The target is a tetratricopeptide repeat protein from Acidithiobacillus, or possibly one domain of it. Its binding site spans helices and adjoining loops, and mixes aromatic side chains with positively charged ones.

Target sequence: MSGAEHGYGPDQYRLGLAYAAGDGVAQNFSEAAHWWRKGAYNINPQAELMLGEAYAHGWGVPRDIDKAIHWWKAAVRYGPPEVASRAQLLLDSAV

Starting design, an 86-residue minibinder: SSLSKEEKKKIELKKIEKEKKQDIKNLKNIYESEIKKLNKLLKKAKSKKEKKKIKKEIKIWDEKYLDRLESILIDEIDDKEEVLKQ

All structures and binding effects here are computed, and only experiments could confirm them. Each step changes the binder and is compared with the running best, initially the starting design.

What happens with E19→K + D23→W? In the binder's first helix, E19 grazes target K38, while D23 forms a salt bridge with that lysine and rests against target Y41. The result is a large predicted loss, with no reliable bound structure. Removing two acids near a lysine could be responsible, as could tryptophan's bulk, but the two changes cannot be separated.

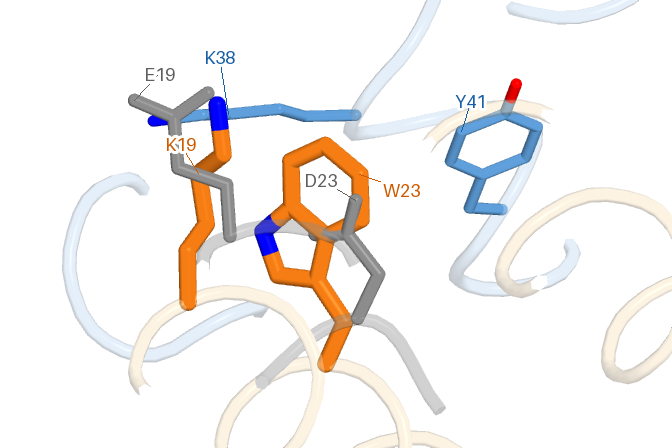
Binder E19→K + D23→W near target K38 and Y41, with old side chains in gray, new ones in orange and target residues in blue. In every panel, a dashed line is a polar contact in that particular model; the text goes by what most predictions agree on, which may be fewer bonds.

How does D23→M fare alone, replacing the acid that contacts target K38 and Y41? This design is predicted to bind far more weakly, and its placement on the target is uncertain. Methionine can lie against a ring but cannot form a salt bridge, which suggests that the charge matters.

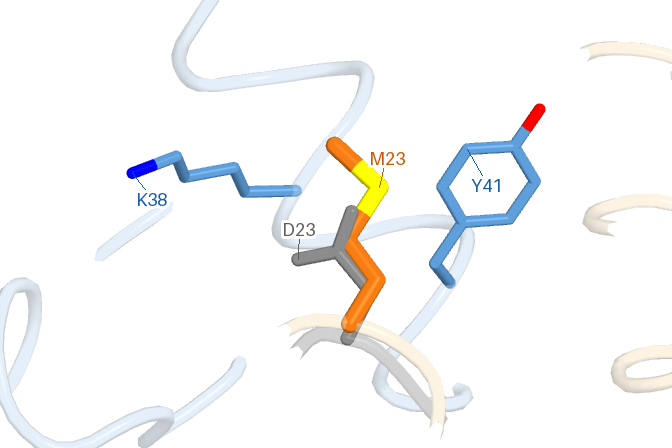
Binder D23→M beside target K38 and Y41.

What about D23→I + R68→M? D23 pairs with target K38. R68, in the second helix, hydrogen-bonds to the backbone of target A40, lies against Y41 and W71, and forms a salt bridge with E48. A large predicted loss follows, without a trustworthy pose. Both replacements remove polar groups, and either could account for it.

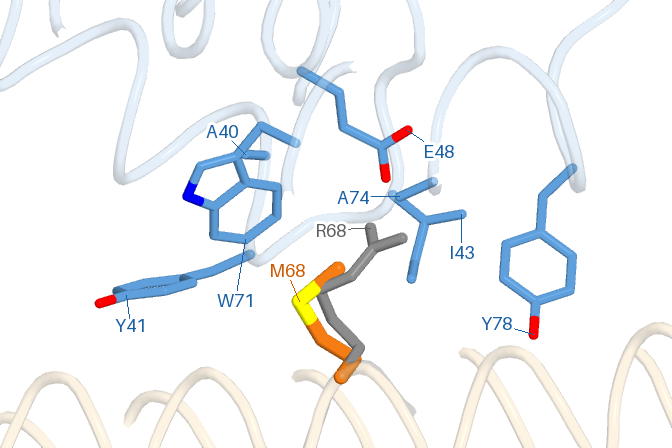
Binder R68→M among target A40, Y41, E48 and W71.

What does R68→K do at this position beside target A40, Y41, E48 and W71? Binding is predicted to be much weaker, and no dependable complex emerges. Positive charge alone is evidently not enough. Lysine may be poorly shaped to combine the backbone hydrogen bond with aromatic contact.

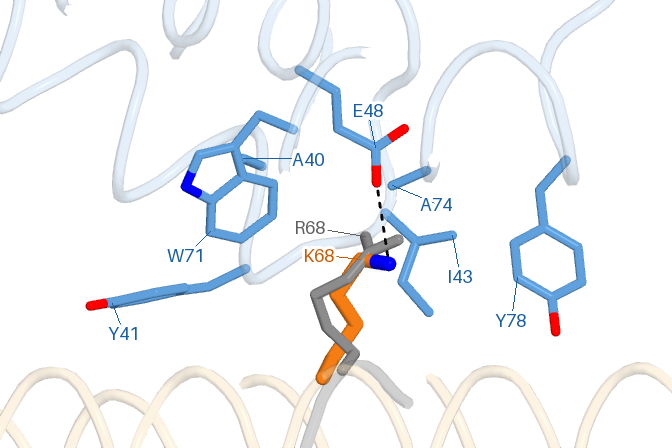
Binder R68→K among target A40, Y41, E48 and W71.

How does the design respond to I30→K + E63→Q? Binder I30 rests on target N42, and E63 only brushes target Y78. It is predicted to bind more weakly. Both new residues keep roughly the old contacts, which leaves the loss unexplained.

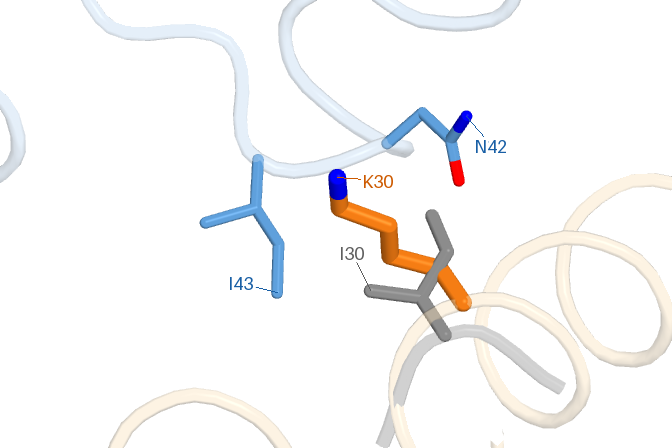
Binder I30→K near target N42 and I43.

What follows from D78→Q, where the binder's aspartate forms a salt bridge with target K67? The predicted loss is large. Glutamine still hydrogen-bonds to K67, so a neutral partner appears to be a poor substitute for an opposite charge here.

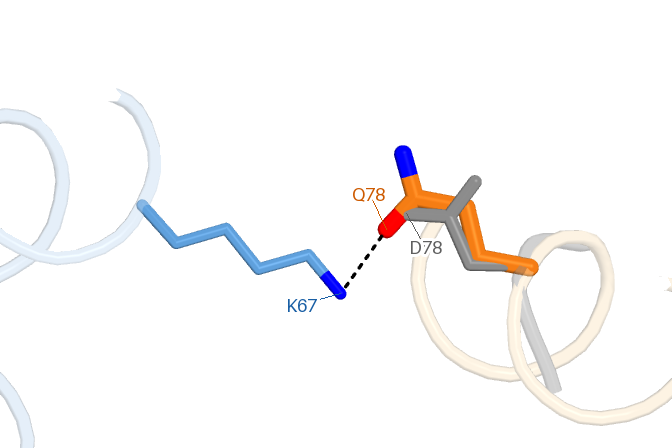
Binder D78→Q beside target K67.

Where does L27→F lead, given that this first-helix leucine sits against target I43? It brings a predicted loss. Phenylalanine also touches I43, so the contacts offer no clear explanation, though a rigid ring may fit less comfortably than leucine.

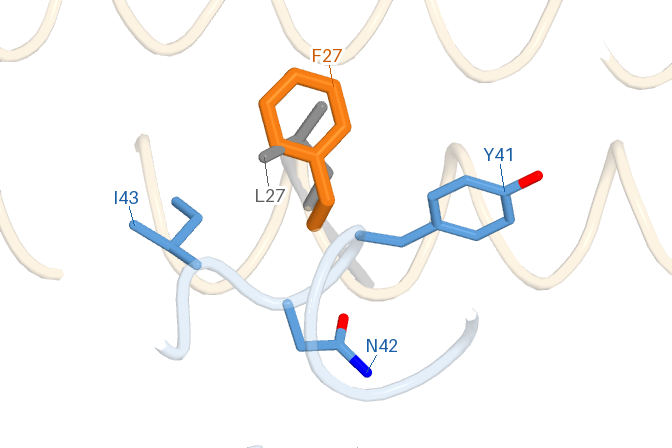
Binder L27→F near target Y41, N42 and I43.

What is the effect of D23→Q on the position that meets target K38 and Y41? The design is predicted to bind much more weakly, with no well-defined pose. Glutamine is polar but longer and uncharged. Together with the other replacements at 23, it points to a preference for the short acid.

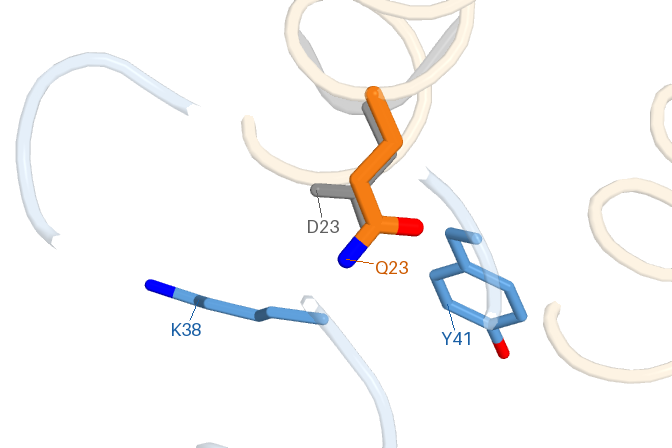
Binder D23→Q beside target K38 and Y41.

And R68→G, which removes the side chain contacting target A40, Y41, E48 and W71? The outcome is a large predicted loss, and the binder cannot be placed reliably. Glycine has no side chain to reach the target's backbone or rings, and it may also loosen the helix.

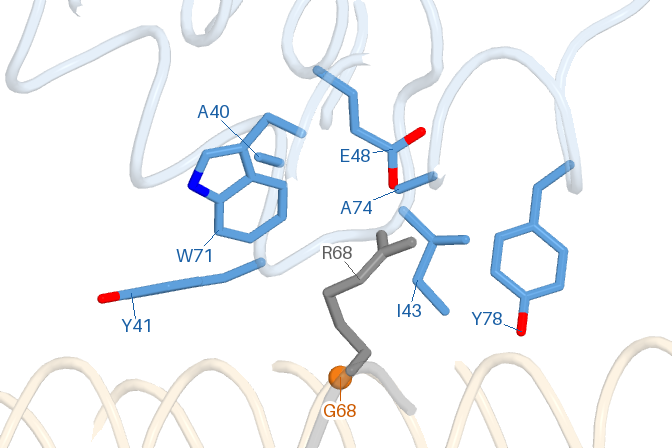
Binder R68→G among target A40, Y41, E48 and W71.

How does I30→T + D79→N compare? Binder I30 touches target N42, and D79 forms a salt bridge with target R37. Predicted binding is far weaker. T30 hydrogen-bonds to N42 and binder N26 settles against target G7, but N79 has no lasting partner. Binder K20 also leaves target Y41, and D75 packs less against R37. The missing salt bridge is a plausible cause, although neither change is tested alone.

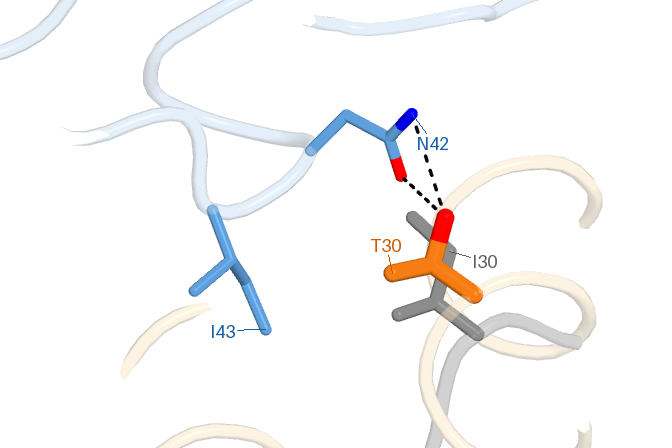
Binder I30→T near target N42 and I43.

What comes of K64→M, at a second-helix lysine that leans on target Y78? This is a predicted gain, and the change enters the running best. Methionine keeps the Y78 contact and adds one with target I43. A flexible, uncharged chain probably suits these hydrophobic surfaces better than one ending in a charge.

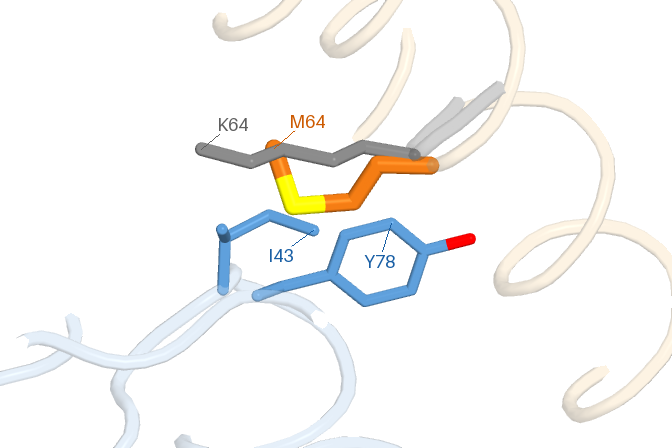
Binder K64→M beside target I43 and Y78.

What happens when E19→D + I60→M is added? Binder E19 and I60 make only glancing contact with target K38 and Y78, respectively. Predicted binding is essentially unchanged, and neither change is kept. D19 forms a salt bridge with K38 and M60 rests on Y78, so extra contacts do not guarantee a predicted gain.

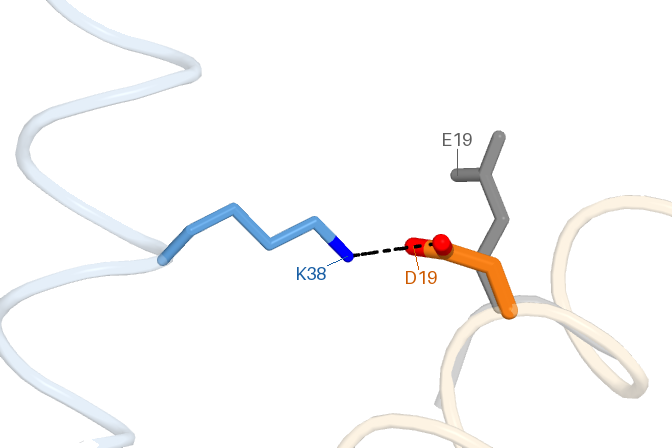
Binder E19→D beside target K38.

How does K20→M turn out? This first-helix lysine lies against target Y41, close to the like charge of target R37. The design is predicted to bind far more weakly. M20 holds no stable contact, and binder D75 loses its salt bridge with R37. Lysine may help organize these neighbors, outweighing any repulsion.

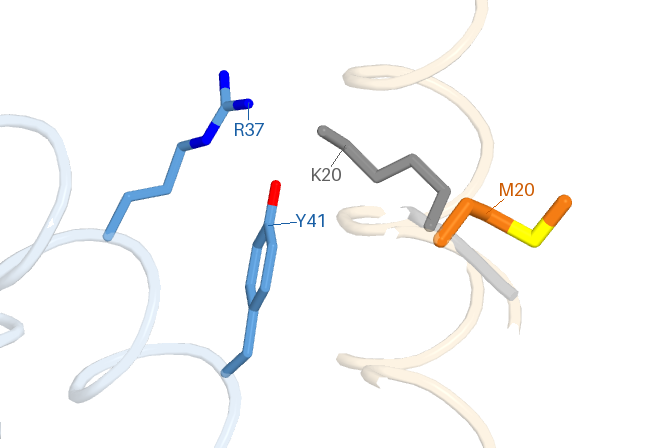
Binder K20→M near target R37 and Y41.

What about S71→M, where the binder's serine hydrogen-bonds to target H70 and touches target W71? The design is predicted to bind more tightly and becomes the running best. Methionine lies against both rings, and covering them probably repays the lost hydrogen bond. Nearby, binder D67 shifts its hydrogen bond from target Y78 to H70, and binder E63 moves against Y78.

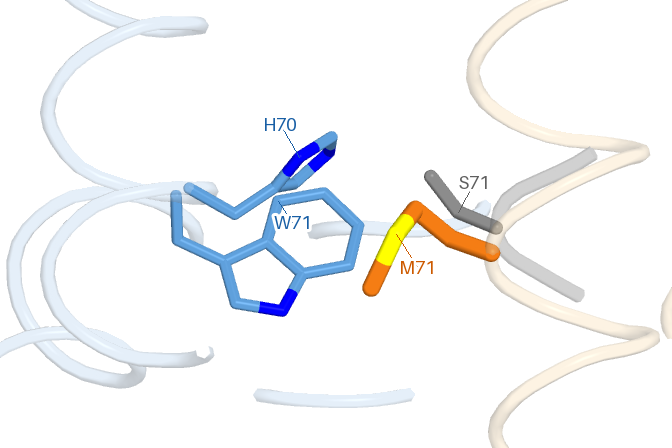
Binder S71→M beside target H70 and W71.

What does I60→K + D75→E do? Binder I60 skims target Y78. D75 now forms salt bridges with target R37 and K67, hydrogen-bonds to Y41, and packs against R37 and Y41. A large predicted loss results. K60 rests on Y78, while E75 keeps the R37 bridge, loses K67 and hydrogen-bonds to target Y55 instead of Y41. Binder K20 trades its packing on Y41 for a hydrogen bond. The longer acid may upset this network, but K60 could also contribute.

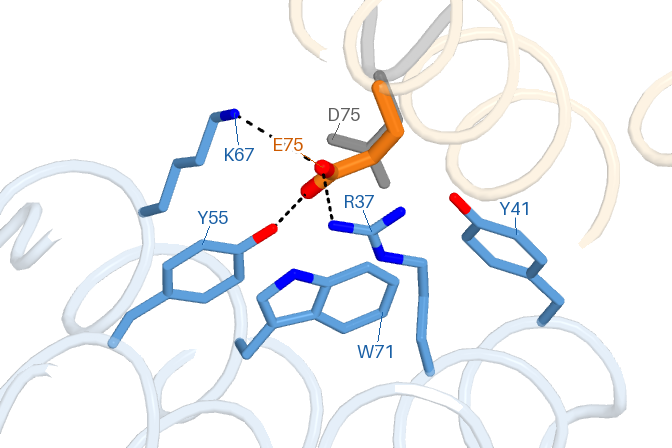
Binder D75→E among target R37, Y41, Y55 and K67.

How does E19→D fare by itself, shortening the acid that grazes target K38? Predicted binding stays about level, so the running best stands. D19 again pairs with K38, while binder E63 slips off target Y78. The new bridge may add little because binder D23 already partners that lysine.

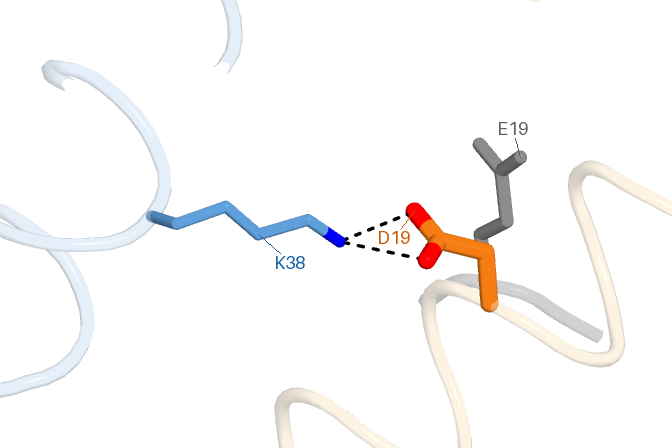
Binder E19→D beside target K38.

What follows from N26→E + R68→N? Binder N26 lightly touches target G7 and N42. R68 hydrogen-bonds to the backbone of target A40, pairs with E48, and lies against Y41, I43 and W71. The pair gives a predicted gain and is carried forward.

E26 rests on G7 and hydrogen-bonds to N42. N68 gives up the salt bridge, but hydrogen-bonds to the backbone at A40 and to Y41 while still touching W71. Binder E57 and W61 gain hydrogen bonds to target Y78, and W61 also packs against it. Binder E63 loses target R77 and Y78, and binder D67 loses H70. A compact amide may supply bonds at 68 that lysine, methionine and glycine could not. However, the running best has changed since those steps, and neither new residue can be credited alone.

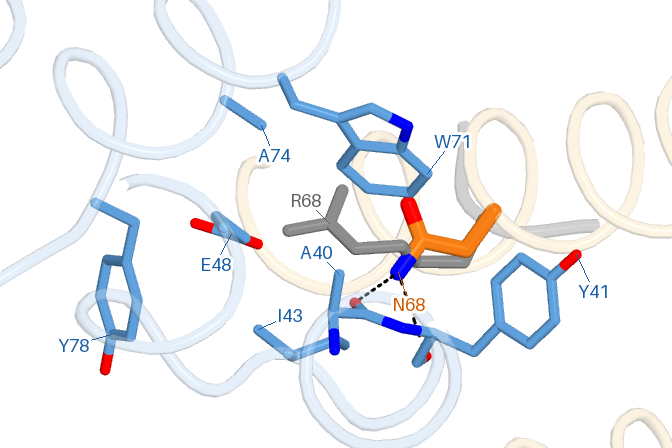
Binder R68→N among target A40, Y41, E48 and W71.

What does K20→M do in this setting, with the lysine still against target Y41 and near R37? The predicted loss is large. M20 finds no steady partner, and binder E57 and W61 let go of target Y78. Such distant effects suggest that K20 helps position the whole binder.

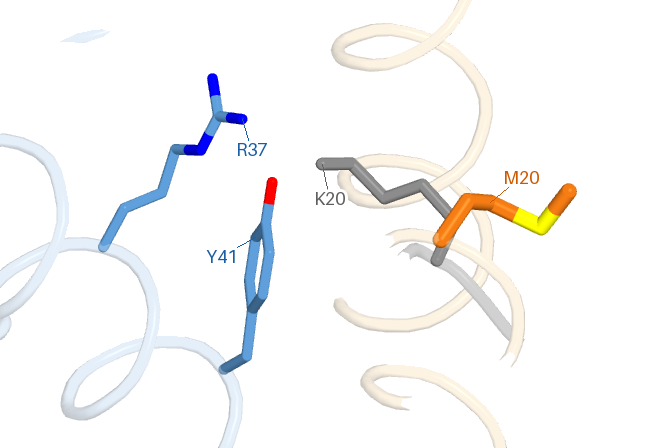
Binder K20→M near target R37 and Y41.

The best design overall carries N26→E + K64→M + R68→N + S71→M. It is predicted to bind far more tightly than the starting design, and its interface is modelled with confidence.

Final sequence: SSLSKEEKKKIELKKIEKEKKQDIKELKNIYESEIKKLNKLLKKAKSKKEKKKIKKEIKIWDEMYLDNLEMILIDEIDDKEEVLKQ

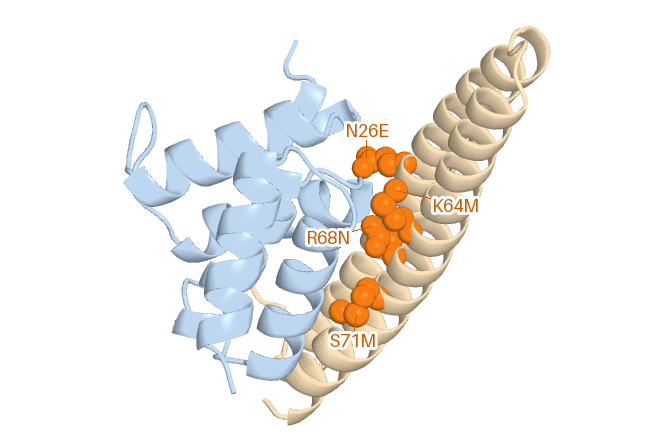
The whole final complex, with the target in pale blue, the binder in pale orange and side chains that differ from the start as orange spheres.

The predictions favor a binder that meets the target's positive charges with aspartates: D23 for target K38, D75 for R37 and K67, D78 for K67, and D79 for R37. The evidence is clearest at 23 and 78, where single changes bring large predicted losses. Binder K20 is also favored against target Y41, despite the nearby arginine.

On the hydrophobic surfaces, the predictions favor flexible nonpolar chains: binder M64 against target I43 and Y78, and M71 against target H70 and W71. Leucine is preferred to phenylalanine at binder position 27, and I30 is retained beside target N42. Position 68 appears to need a side chain that hydrogen-bonds to the target's A40 backbone while touching W71, as arginine does and as asparagine does in the design with E26.

The changes to avoid, on these predictions, are neutralizing the interface aspartates, replacing K20 with methionine, and putting lysine or glycine at 68. Lengthening D75 is suspect too, while an extra salt bridge from position 19 offers no clear predicted benefit.